# A Small Binder on the Loops of a Phosphoesterase

The target is a phosphoesterase from a Deltaproteobacteria bacterium, a member of a broad group of enzymes that cleave phosphate ester bonds. The surface covered by the binder is built mostly from loops, with short stretches of helix at its edge. It offers an exposed tryptophan, glycine-rich turns whose backbone is open to hydrogen bonding, and a few polar and positively charged side chains.

Target sequence: MKKLGVISDTHLRDSNELTETIAQTYFHDADLIIHAGDMVTLDLLNCFNSLGRNVVGVCGNMDLPDVQNACPVSRTITVEDLRIGVIHGWGSPDGIRNRIRATFKDIDIIIYGHTHQAYAAYEAGIYFFNPGSPTDSRFTSANSIGIIRINGQNMEGKIISL

The binder is a minibinder of 75 residues, and it meets this surface with one strand and two helices.

Starting binder sequence: NEEEYKRIARRLNKLFKDKAYVVVKDGAIRVYNRKTGRLLFSISYAQYDVIKEAEKDEGSVLEWIAYDITYYLKQ

Structure prediction before any mutation:
């Protein structure tokens, strides 16, 4: 069984007490942390790495050039028996999942961000997972992160309110 | 390709005249707030190409970028 820590749309130039708490409390035992974009700088990823966490990311449209150079637009990773696509997303929330699914083939899970709206559900055979944003002060009732647990072909996604 | 990126930038500049400024530079489409001079966001050529392949249509890509410009001008 593998535990994935899922975070997106952090919009922080510098790591802070919140990001350290997330790493130490919620992602403490995560086998991999996935950032779905809009981190702004590499500082957050560097912070997770310095705390001994394996982390990968994709770039979003608010990310600065150093993130755009270091993080791909999309990733496909295999965890146990499941294939996971990661992409930030683009455009209006309306229809976003149809747009992003078109970027992947033969995928089981799509992790995305962009909308700052947590989402965890199957649509047409694909599990879509958006962890929301842990820092978006405009929608304080929607601040969240995510956990995905994978065991073989089985998975469970959970949105954690902060 | 470079020709398409520049065409998209020109169309966005017409749409957003006094509000945003769009430049193709250093492998990216960069969008600035015209009044403040701040960078709103940047779309690398790689990001553009992935999205264009998914959308298939340049007009849809233009609509996506215009939506984001409108959103970030309000931030």
């Amino acid at each position: 069984m593998k535990k994935l820590g899922v975070i997106s749309d952090t919009h922080l130039r510098d790591s802070n007490e919140l990001t350290e708490t997330i790493a130490q409390t919620y992602f403490h035992d995560a086998d991999l942390i996935i950032h779905a974009g809009d981190m702004v700088t590499l500082d957050l990823l560097n912070c997770f790495n310095s705390l001994g966490r394996n982390v990968v990311g994709v770039c979003g449209n608010m990310d600065l050039p150093d993130v755009q150079n270091a993080c791909p637009v999309s990733r496909t990773i295999t965890v146990e028996d499941l294939r996971i696509g990661v992409i930030h997303g683009w455009g209006s929330p309306d229809g976003i999942r149809n747009r992003i699914r078109a970027t992947f083939k033969d995928i089981d899970i799509i992790i995305y961000g962009h909308t700052h709206q947590a989402y965890a559900a199957y649509e047409a055979g694909i599990y879509f997972f958006n962890p929301g944003s842990p820092t978006d002060s405009r929608f304080t009732s929607a601040n969240s992160i995510g956990i995905i647990r994978i065991n073989g072909q089985n998975m469970e996604g959970k949105i954690i309110s902060l | 390709n470079e020709e398409e990126y520049k065409r998209i930038a020109r169309r966005l500049n017409k749409l957003f005249k006094d509000k945003a400024y769009v430049v193709v530079k250093d492998g990216a489409i960069r969008v600035y707030n015209r009044k403040t001079g701040r960078l709103l966001f940047s779309i690398s050529y790689a990001q553009y190409d992935v999205i264009k392949e998914a959308e298939k249509d340049e007009g849809s890509v233009l609509e996506w970028i215009a939506y984001d410009i409108t959103y970030y001008l309000k931030q």

In the starting design, strand 3 of the binder lay along the target's N61, where F41 made contact and S42 paired backbone to backbone. Helix 2 placed Q47 and V50 near the target's C59, G60 and V73, and set I51, A54 and E55 around its W90. Helix 3 brought W64 and Y67 to the turn at G91, S92 and P93, D68 to N61, Y72 to M62, and Y71 to R138, which Q75 in the end loop also reached.

All of this is computed: the structures are predictions, and each change in binding is a model's judgment of a predicted interface, not a laboratory measurement. Each variant below is compared with the baseline, meaning the best design up to that point.

## 1. Y67L

The first mutation replaced Y67, on helix 3 of the binder, with leucine. The tyrosine had rested against the target's G91, S92 and P93. The variant was predicted to diminish binding, and the baseline was kept. L67 held no lasting contact with the target. A likely reason is that leucine, smaller and without an aromatic ring, could not cover the turn that tyrosine had covered.

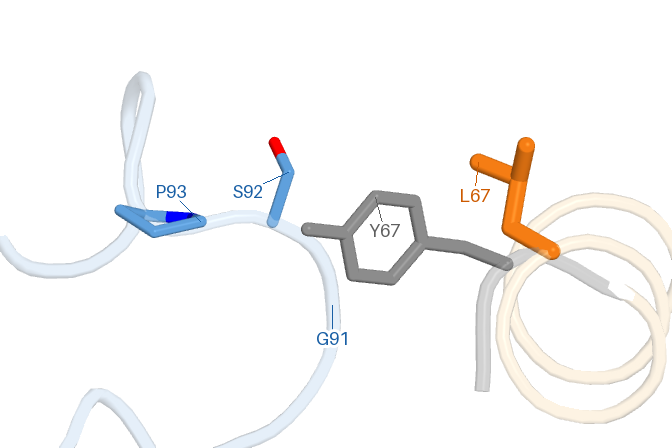
Close-up of Y67L, with the old side chain in gray, the new one in orange and the target's G91, S92 and P93 in blue. Only one of the repeated predictions is pictured each time, with dashes for its possible hydrogen bonds; the description keeps to bonds found in a majority of the models.

## 2. F41Y with I51T

Two mutations were made together. F41, on strand 3, had lain against the target's N61, and I51, on helix 2, against its W90. The pair was predicted to boost binding greatly, and this variant became the new baseline. Y41 and T51 kept the contacts of the residues they replaced. Elsewhere in the binder, S42 gained a hydrogen bond to the target's Q68, Q47 one to the backbone of C59, and D68 one to H114. Both new side chains carry a hydroxyl, which may suit the polar surroundings better, but the pair does not show which mutation mattered more.

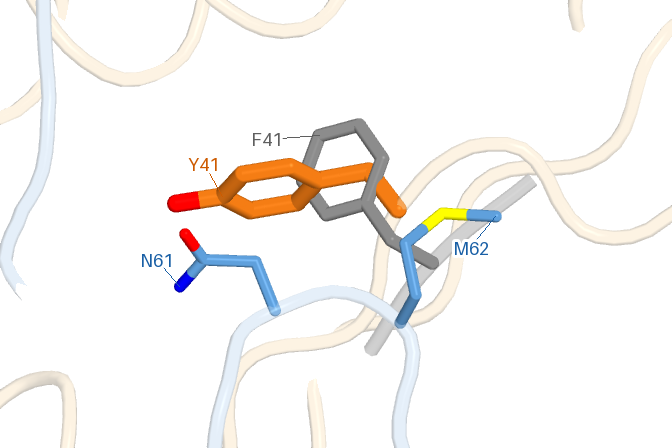
Close-up of F41Y beside the target's N61 and M62.

## 3. A46V with Y67F

A46, on helix 2 of the binder, had only grazed the target's V73, while Y67 still covered G91 and S92. Valine and phenylalanine took their places. Predicted binding was greatly diminished, so the baseline stood. The new residues themselves looked well placed, with V46 now resting on V73 and F67 still on G91 and S92. The losses were nearby, where Q47 gave up its hydrogen bond to the backbone of C59 and E55 its packing on W90. The extra bulk of valine may have disturbed Q47, though the missing tyrosine hydroxyl could also have contributed.

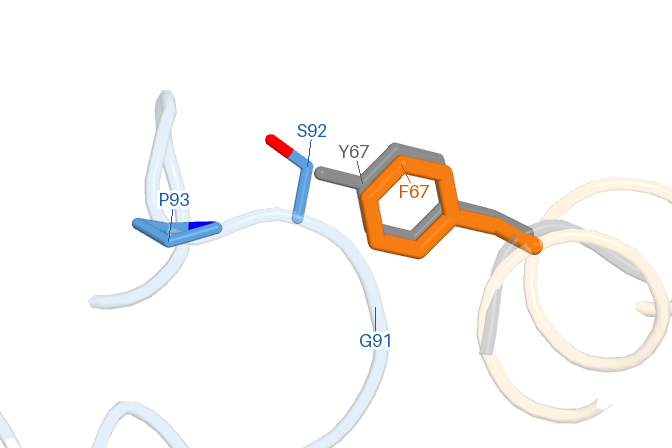
Close-up of Y67F beside the target's G91, S92 and P93.

## 4. S42R

S42, on strand 3, paired with the target's N61 through its backbone and formed a hydrogen bond to Q68. Arginine replaced it, as a single mutation. This was predicted to diminish binding, and the baseline did not change. R42 kept both hydrogen bonds, so the direct contacts do not account for the drop. Q47 again lost its bond to the backbone of C59, and E55 its packing on W90. The long, charged side chain was perhaps harder to accommodate than the small serine.

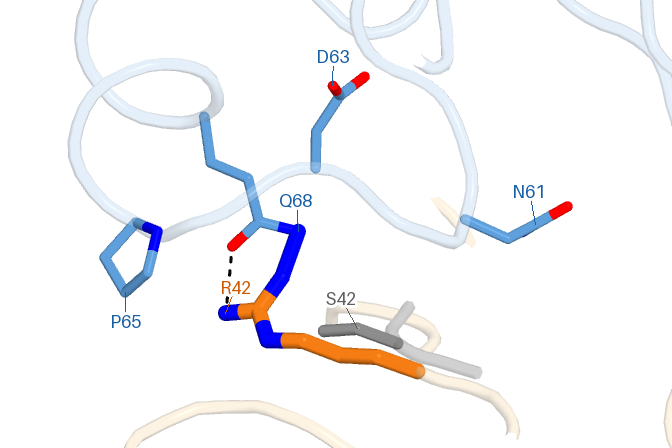
Close-up of S42R beside the target's N61, D63, P65 and Q68.

## 5. Q47R with Y72L

Q47, on helix 2, had formed hydrogen bonds to the backbone of the target's C59 and G60 and packed on C59 and V73. Y72, on helix 3, had packed on M62. With arginine and leucine in their places, the variant was predicted to diminish binding greatly, and the baseline remained in force. R47 rested on G60, N61 and V73 and formed a hydrogen bond to N61, but neither backbone bond survived. L72 still touched M62. Losing the neutral amide of glutamine is a plausible cause, although the loss cannot be divided between the two mutations.

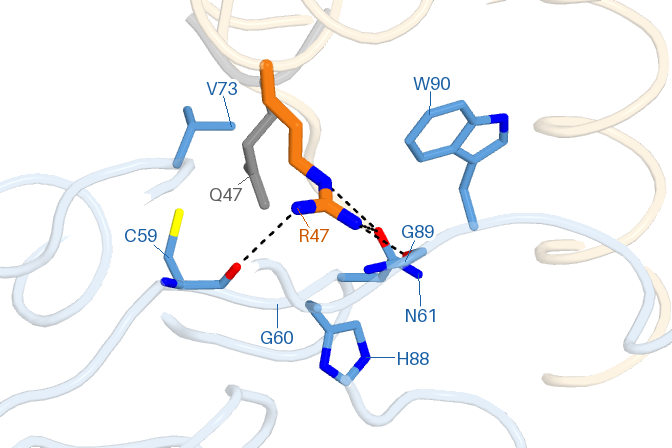
Close-up of Q47R among target residues that include C59, G60, N61 and V73.

## 6. Y41L with A54P

Here Y41, which lay against the target's N61, became leucine, and A54, which sat against W90 from helix 2, became proline. The model predicted a large loss of binding, and the baseline was retained. L41 still met N61, but P54 had no lasting contact, and E55 lost both its hydrogen bond to W90 and its packing there. Proline commonly disrupts helices, which could explain the damage around W90. The share due to Y41L is unknown.

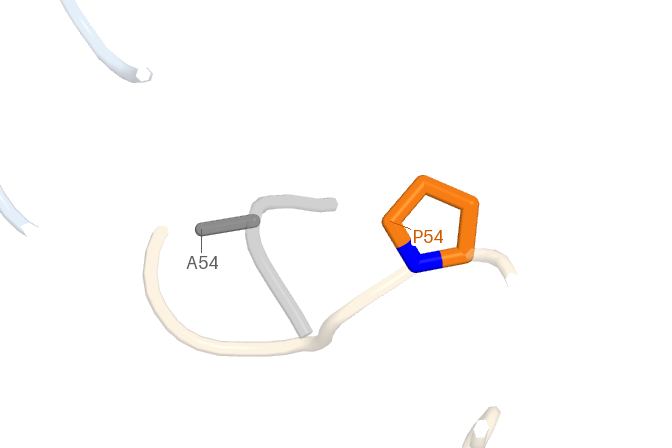
Close-up of A54P, with the old binder laid onto the new pose and no target residue near enough to be drawn.

## 7. W64K

W64, on helix 3 of the binder, had covered the target's W90, G91, S92 and R99. Lysine replaced it, with no other mutation. The variant was predicted to boost binding, and it became the new baseline. K64 still lay along W90, G91 and R99, but it lost S92 and placed its positive charge close to that of R99, while E55 lost its packing on W90. These contacts do not explain the gain. One possibility is that a flexible, charged side chain suits this polar edge better than a large aromatic one.

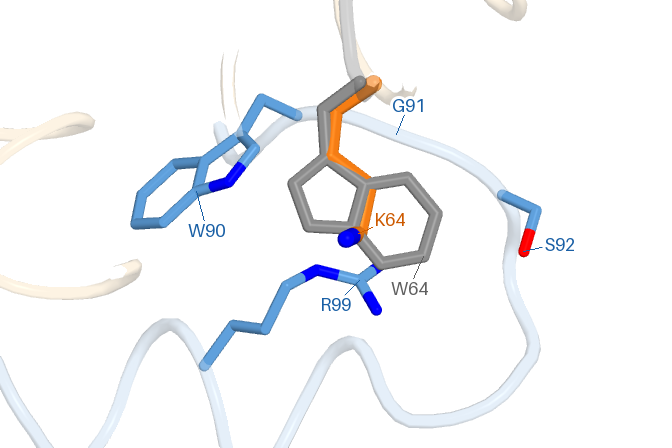
Close-up of W64K beside the target's W90, G91, S92 and R99.

## 8. Y67S with Q75E

Y67 covered the target's G91, S92 and P93, and Q75, in the binder's final loop, formed a hydrogen bond to R138. Serine and glutamate were substituted together. Binding was predicted to be diminished, and the baseline was left unchanged. Neither new residue held a lasting contact. L39 now packed on M62 and D68 on G91, evidently without making up the difference. Serine is probably too small to fill the place of tyrosine. The opposite charges of E75 and R138 did not bring the two together in the model.

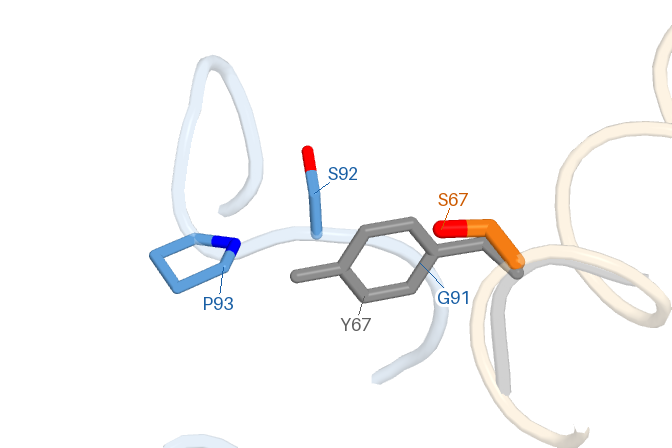
Close-up of Y67S beside the target's G91, S92 and P93.

## 9. T51Y with E55D

On helix 2, T51 packed on the target's W90, and E55 formed a hydrogen bond to W90 and a salt bridge with R99. They became tyrosine and aspartate. Predicted binding was essentially unchanged, so the baseline was not replaced. Y51 stayed on W90, whereas D55 only grazed W90 and R99. Aspartate has the same charge as glutamate but a shorter side chain, which may explain the weaker reach. A benefit from the aromatic Y51 could have offset this, but the pair cannot prove it.

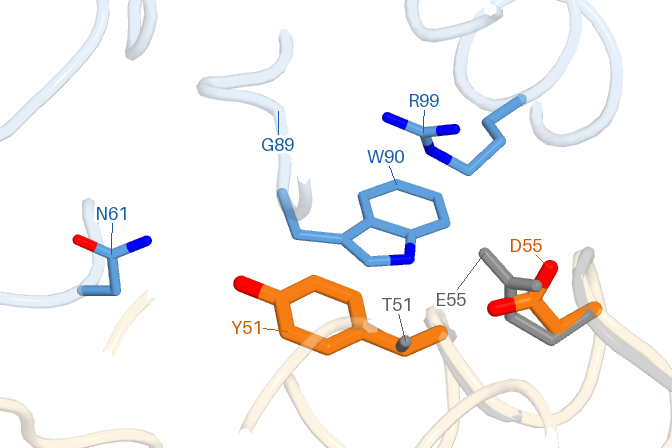
Close-up of T51Y and E55D beside the target's N61, G89, W90 and R99.

## 10. A46S with Q47E

A46 still just brushed the target's V73. Its neighbor Q47 now formed hydrogen bonds to the backbone of C59 and G60 and to Q68, and packed on C59 and V73. Serine and glutamate replaced them. The variant was predicted to diminish binding greatly, and the baseline held. The model gave no reliable placement for the new complex, so its contacts cannot be read. Exchanging a neutral amide for a negative charge at position 47 is the likelier cause, but A46S was not tested alone.

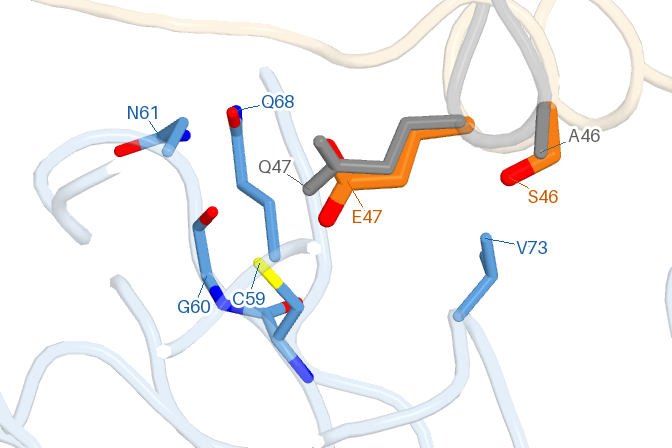
Close-up of Q47E and A46S, with the variant laid onto the earlier design's pose, beside the target's C59, G60, N61, Q68 and V73.

## 11. Q47A

This time Q47 was changed alone, to alanine. It had the same contacts as before, with the target's C59, G60, Q68 and V73. Binding was predicted to be diminished, and the baseline carried on. A47 kept only its contact with V73, and the binder's R30 lost a hydrogen bond to Q68. Because alanine has no polar group in its side chain, the result suggests that the hydrogen bonds of Q47 contribute to predicted binding.

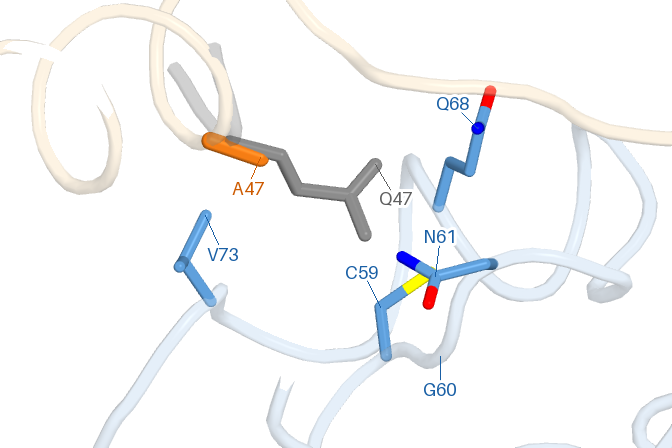
Close-up of Q47A beside the target's C59, G60, N61, Q68 and V73.

## 12. L40K with T51V

L40, on strand 3, lay at the margin of the target's N61 and M62, and T51 packed on W90. They were changed to lysine and valine. The model predicted no real change in binding, and the baseline stayed in place. K40 remained at the margin and V51 remained on W90. D68 gained packing on H114, and Y72 a hydrogen bond to D38, while R30 lost its bond to Q68. Valine and threonine are close in size, which fits the small effect.

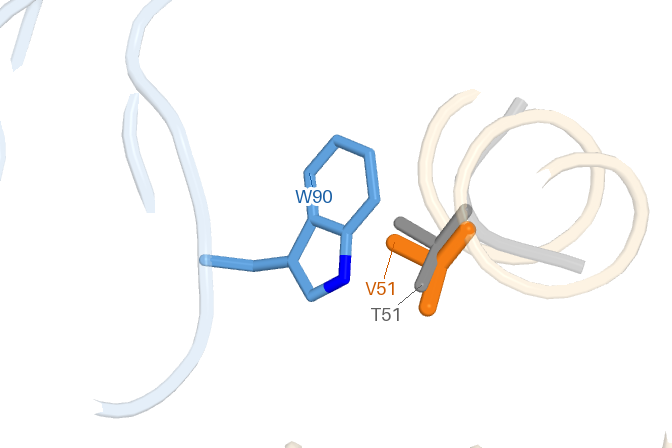
Close-up of T51V beside the target's W90.

## 13. Y41S with Q47I

Y41 lay against the target's N61, and Q47 held its bonds to C59, G60 and Q68. Serine and isoleucine replaced them. A large loss of binding was predicted, and the baseline was kept. S41 formed a hydrogen bond to the backbone of N61, and I47 packed on C59 and V73, but all the hydrogen bonds of Q47 were gone. R30 and V50 lost contacts as well. A greasy side chain can pack at position 47 but cannot replace the polar bonds, and the loss of the tyrosine ring may have added to the harm.

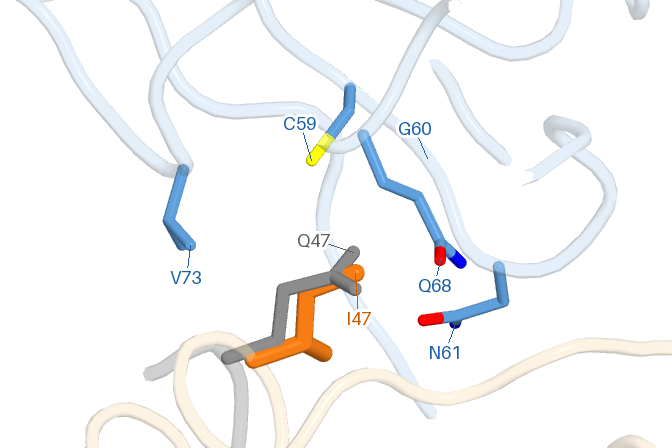
Close-up of Q47I beside the target's C59, G60, N61, Q68 and V73.

## 14. D68I with Y72L

On helix 3, D68 formed hydrogen bonds to the backbone of the target's G91 and to H114, while Y72 bonded to N61 and packed on M62. Isoleucine and leucine took over. Binding was predicted to be greatly diminished, leaving the baseline untouched. No trustworthy arrangement of the complex emerged, so no new contacts can be described. Both mutations removed polar groups that had been hydrogen bonding, a reasonable explanation that does not separate the two.

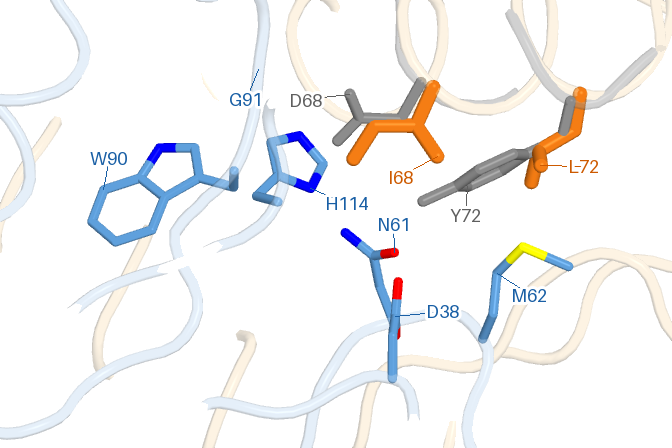
Close-up of D68I and Y72L, with the variant laid onto the earlier design's pose, beside target residues that include N61, M62, G91 and H114.

## 15. S44D with Y67L

S44, on strand 3, came only marginally near the target's Q68, and Y67 covered G91, S92 and P93. Aspartate and leucine were introduced. The variant was predicted to diminish binding greatly, and the baseline persisted. Its pose was too uncertain to interpret. Y67L had been unfavorable alone in the starting design, so it probably contributed here. Whether the new charge at position 44 did further harm remains open.

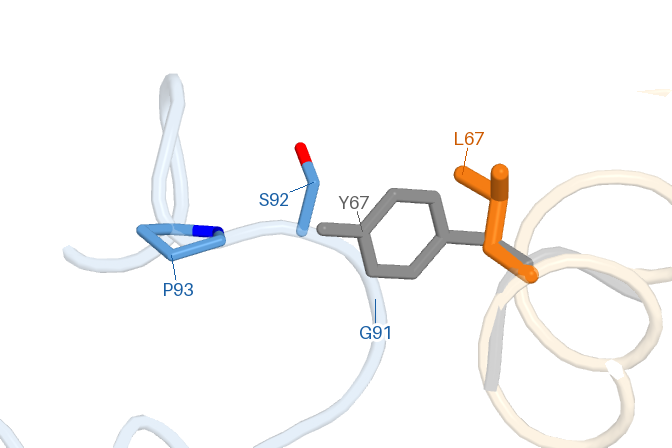
Close-up of Y67L, with the variant laid onto the earlier design's pose, beside the target's G91, S92 and P93.

## 16. S44T with T51W

S44 was again at the margin of the target's Q68, and T51 packed on W90. Threonine and tryptophan replaced them. Together they were predicted to boost binding, and the variant became the new baseline. T44 now packed on Q68, and W51 on W90, while R30 lost its contact with P65. A large aromatic side chain offers more surface to the target's tryptophan, and threonine is slightly bulkier than serine. Either mutation could have supplied the gain.

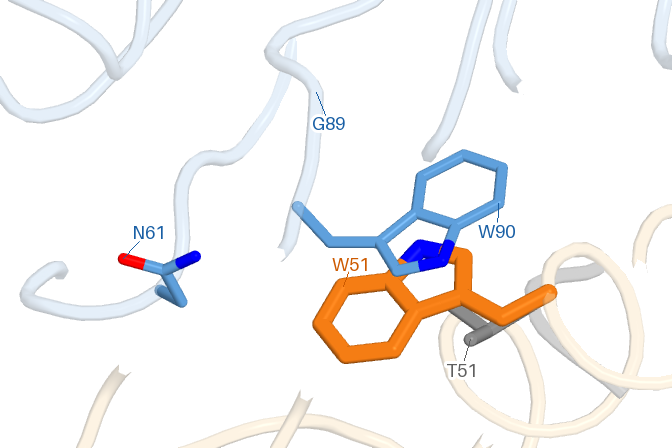
Close-up of T51W beside the target's N61, G89 and W90.

## 17. Y71W

Y71, on helix 3 of the binder, had only a marginal contact with the target's F139. Tryptophan replaced it as a single mutation. Predicted binding stayed about level, and the baseline was not updated. W71 came marginally near H116 and R138 instead, and Y72 gained a hydrogen bond to D38. One weak contact had been exchanged for others, which fits the lack of change.

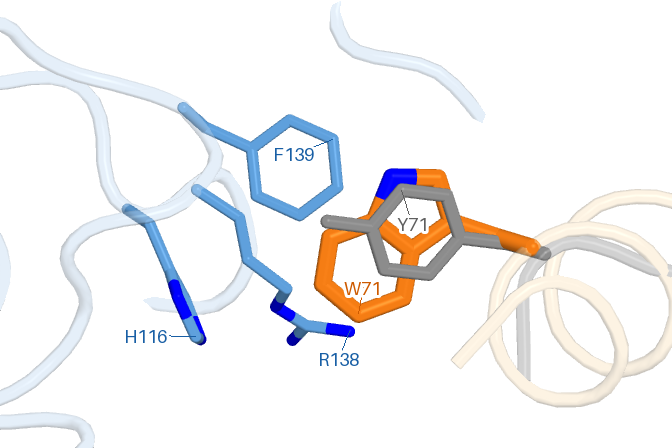
Close-up of Y71W beside the target's H116, R138 and F139.

## 18. Q47W with E55W

On helix 2, Q47 formed hydrogen bonds to the backbone of the target's C59 and G60 and packed on V73, and E55 formed one to W90. Both became tryptophan. The variant was predicted to diminish binding greatly, and the baseline survived. The model could not settle on a dependable pose. Two bulky aromatic residues had replaced two polar ones that were forming hydrogen bonds, which probably suited neither site, though the effects cannot be separated.

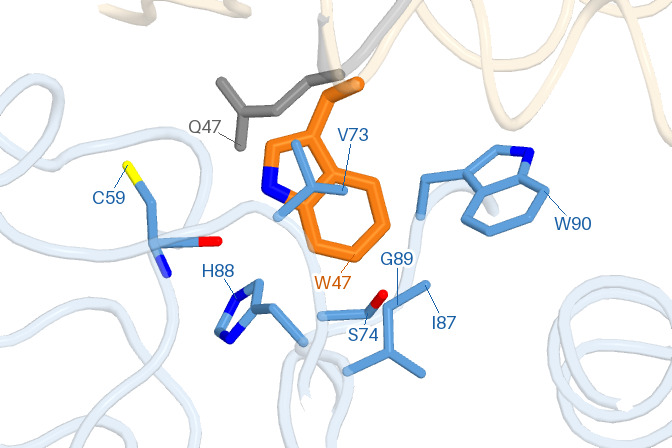
Close-up of Q47W, with the variant laid onto the earlier design's pose, beside target residues that include C59, V73 and W90.

## The best design

The best design was the variant with S44T and T51W, built on the earlier F41Y and W64K. It was predicted to bind far better than the starting design, and its modelled interface was a confident one.

Final binder sequence: NEEEYKRIARRLNKLFKDKAYVVVKDGAIRVYNRKTGRLLYSITYAQYDVWKEAEKDEGSVLEKIAYDITYYLKQ

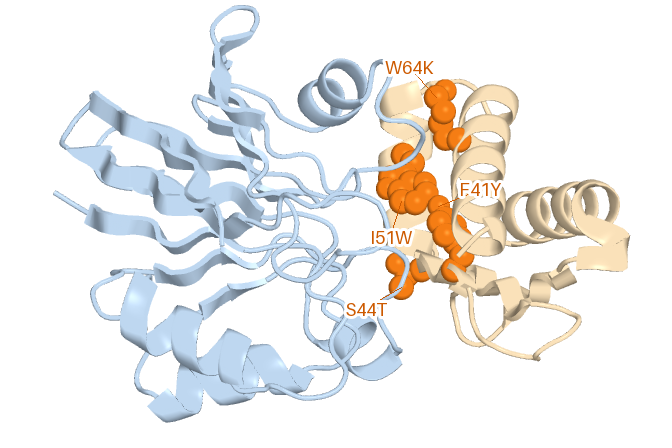
The whole final complex, with the target in pale blue, the binder in pale orange and the side chains that differ from the start as orange spheres.

## What this target wants from a binder

The predictions favor a binder that combines aromatic cover with well-placed polar groups. Facing the target's C59, G60 and V73, position 47 calls for glutamine. Alanine alone lowered predicted binding, and arginine, glutamate, isoleucine and tryptophan all appeared in variants that fared much worse, each with a second mutation. Facing the turn at G91, S92 and P93, position 67 calls for tyrosine. Leucine alone was worse, and phenylalanine and serine did no better in pairs.

Against the target's W90, position 51 was tolerant. Threonine, valine and tyrosine gave similar results within their pairs, and tryptophan came with a gain that it shares with S44T. Beside it, the predictions favor keeping alanine at 54 and avoiding proline, though that test also changed Y41. At position 64, near W90 and R99, lysine was favored over tryptophan on its own evidence, even though the contacts do not say why.

Along the target's N61 and Q68, the predictions favor tyrosine at 41 and a small residue at 42, where arginine alone was unfavorable. D68 and Y72 are best kept for their hydrogen bonds, with the caution that they were never changed singly. Position 71 matters less, since tryptophan there made little difference. What to avoid, above all, is exchanging a polar side chain that bonds to these loops for a greasy or bulky one merely because the replacement can still touch the surface.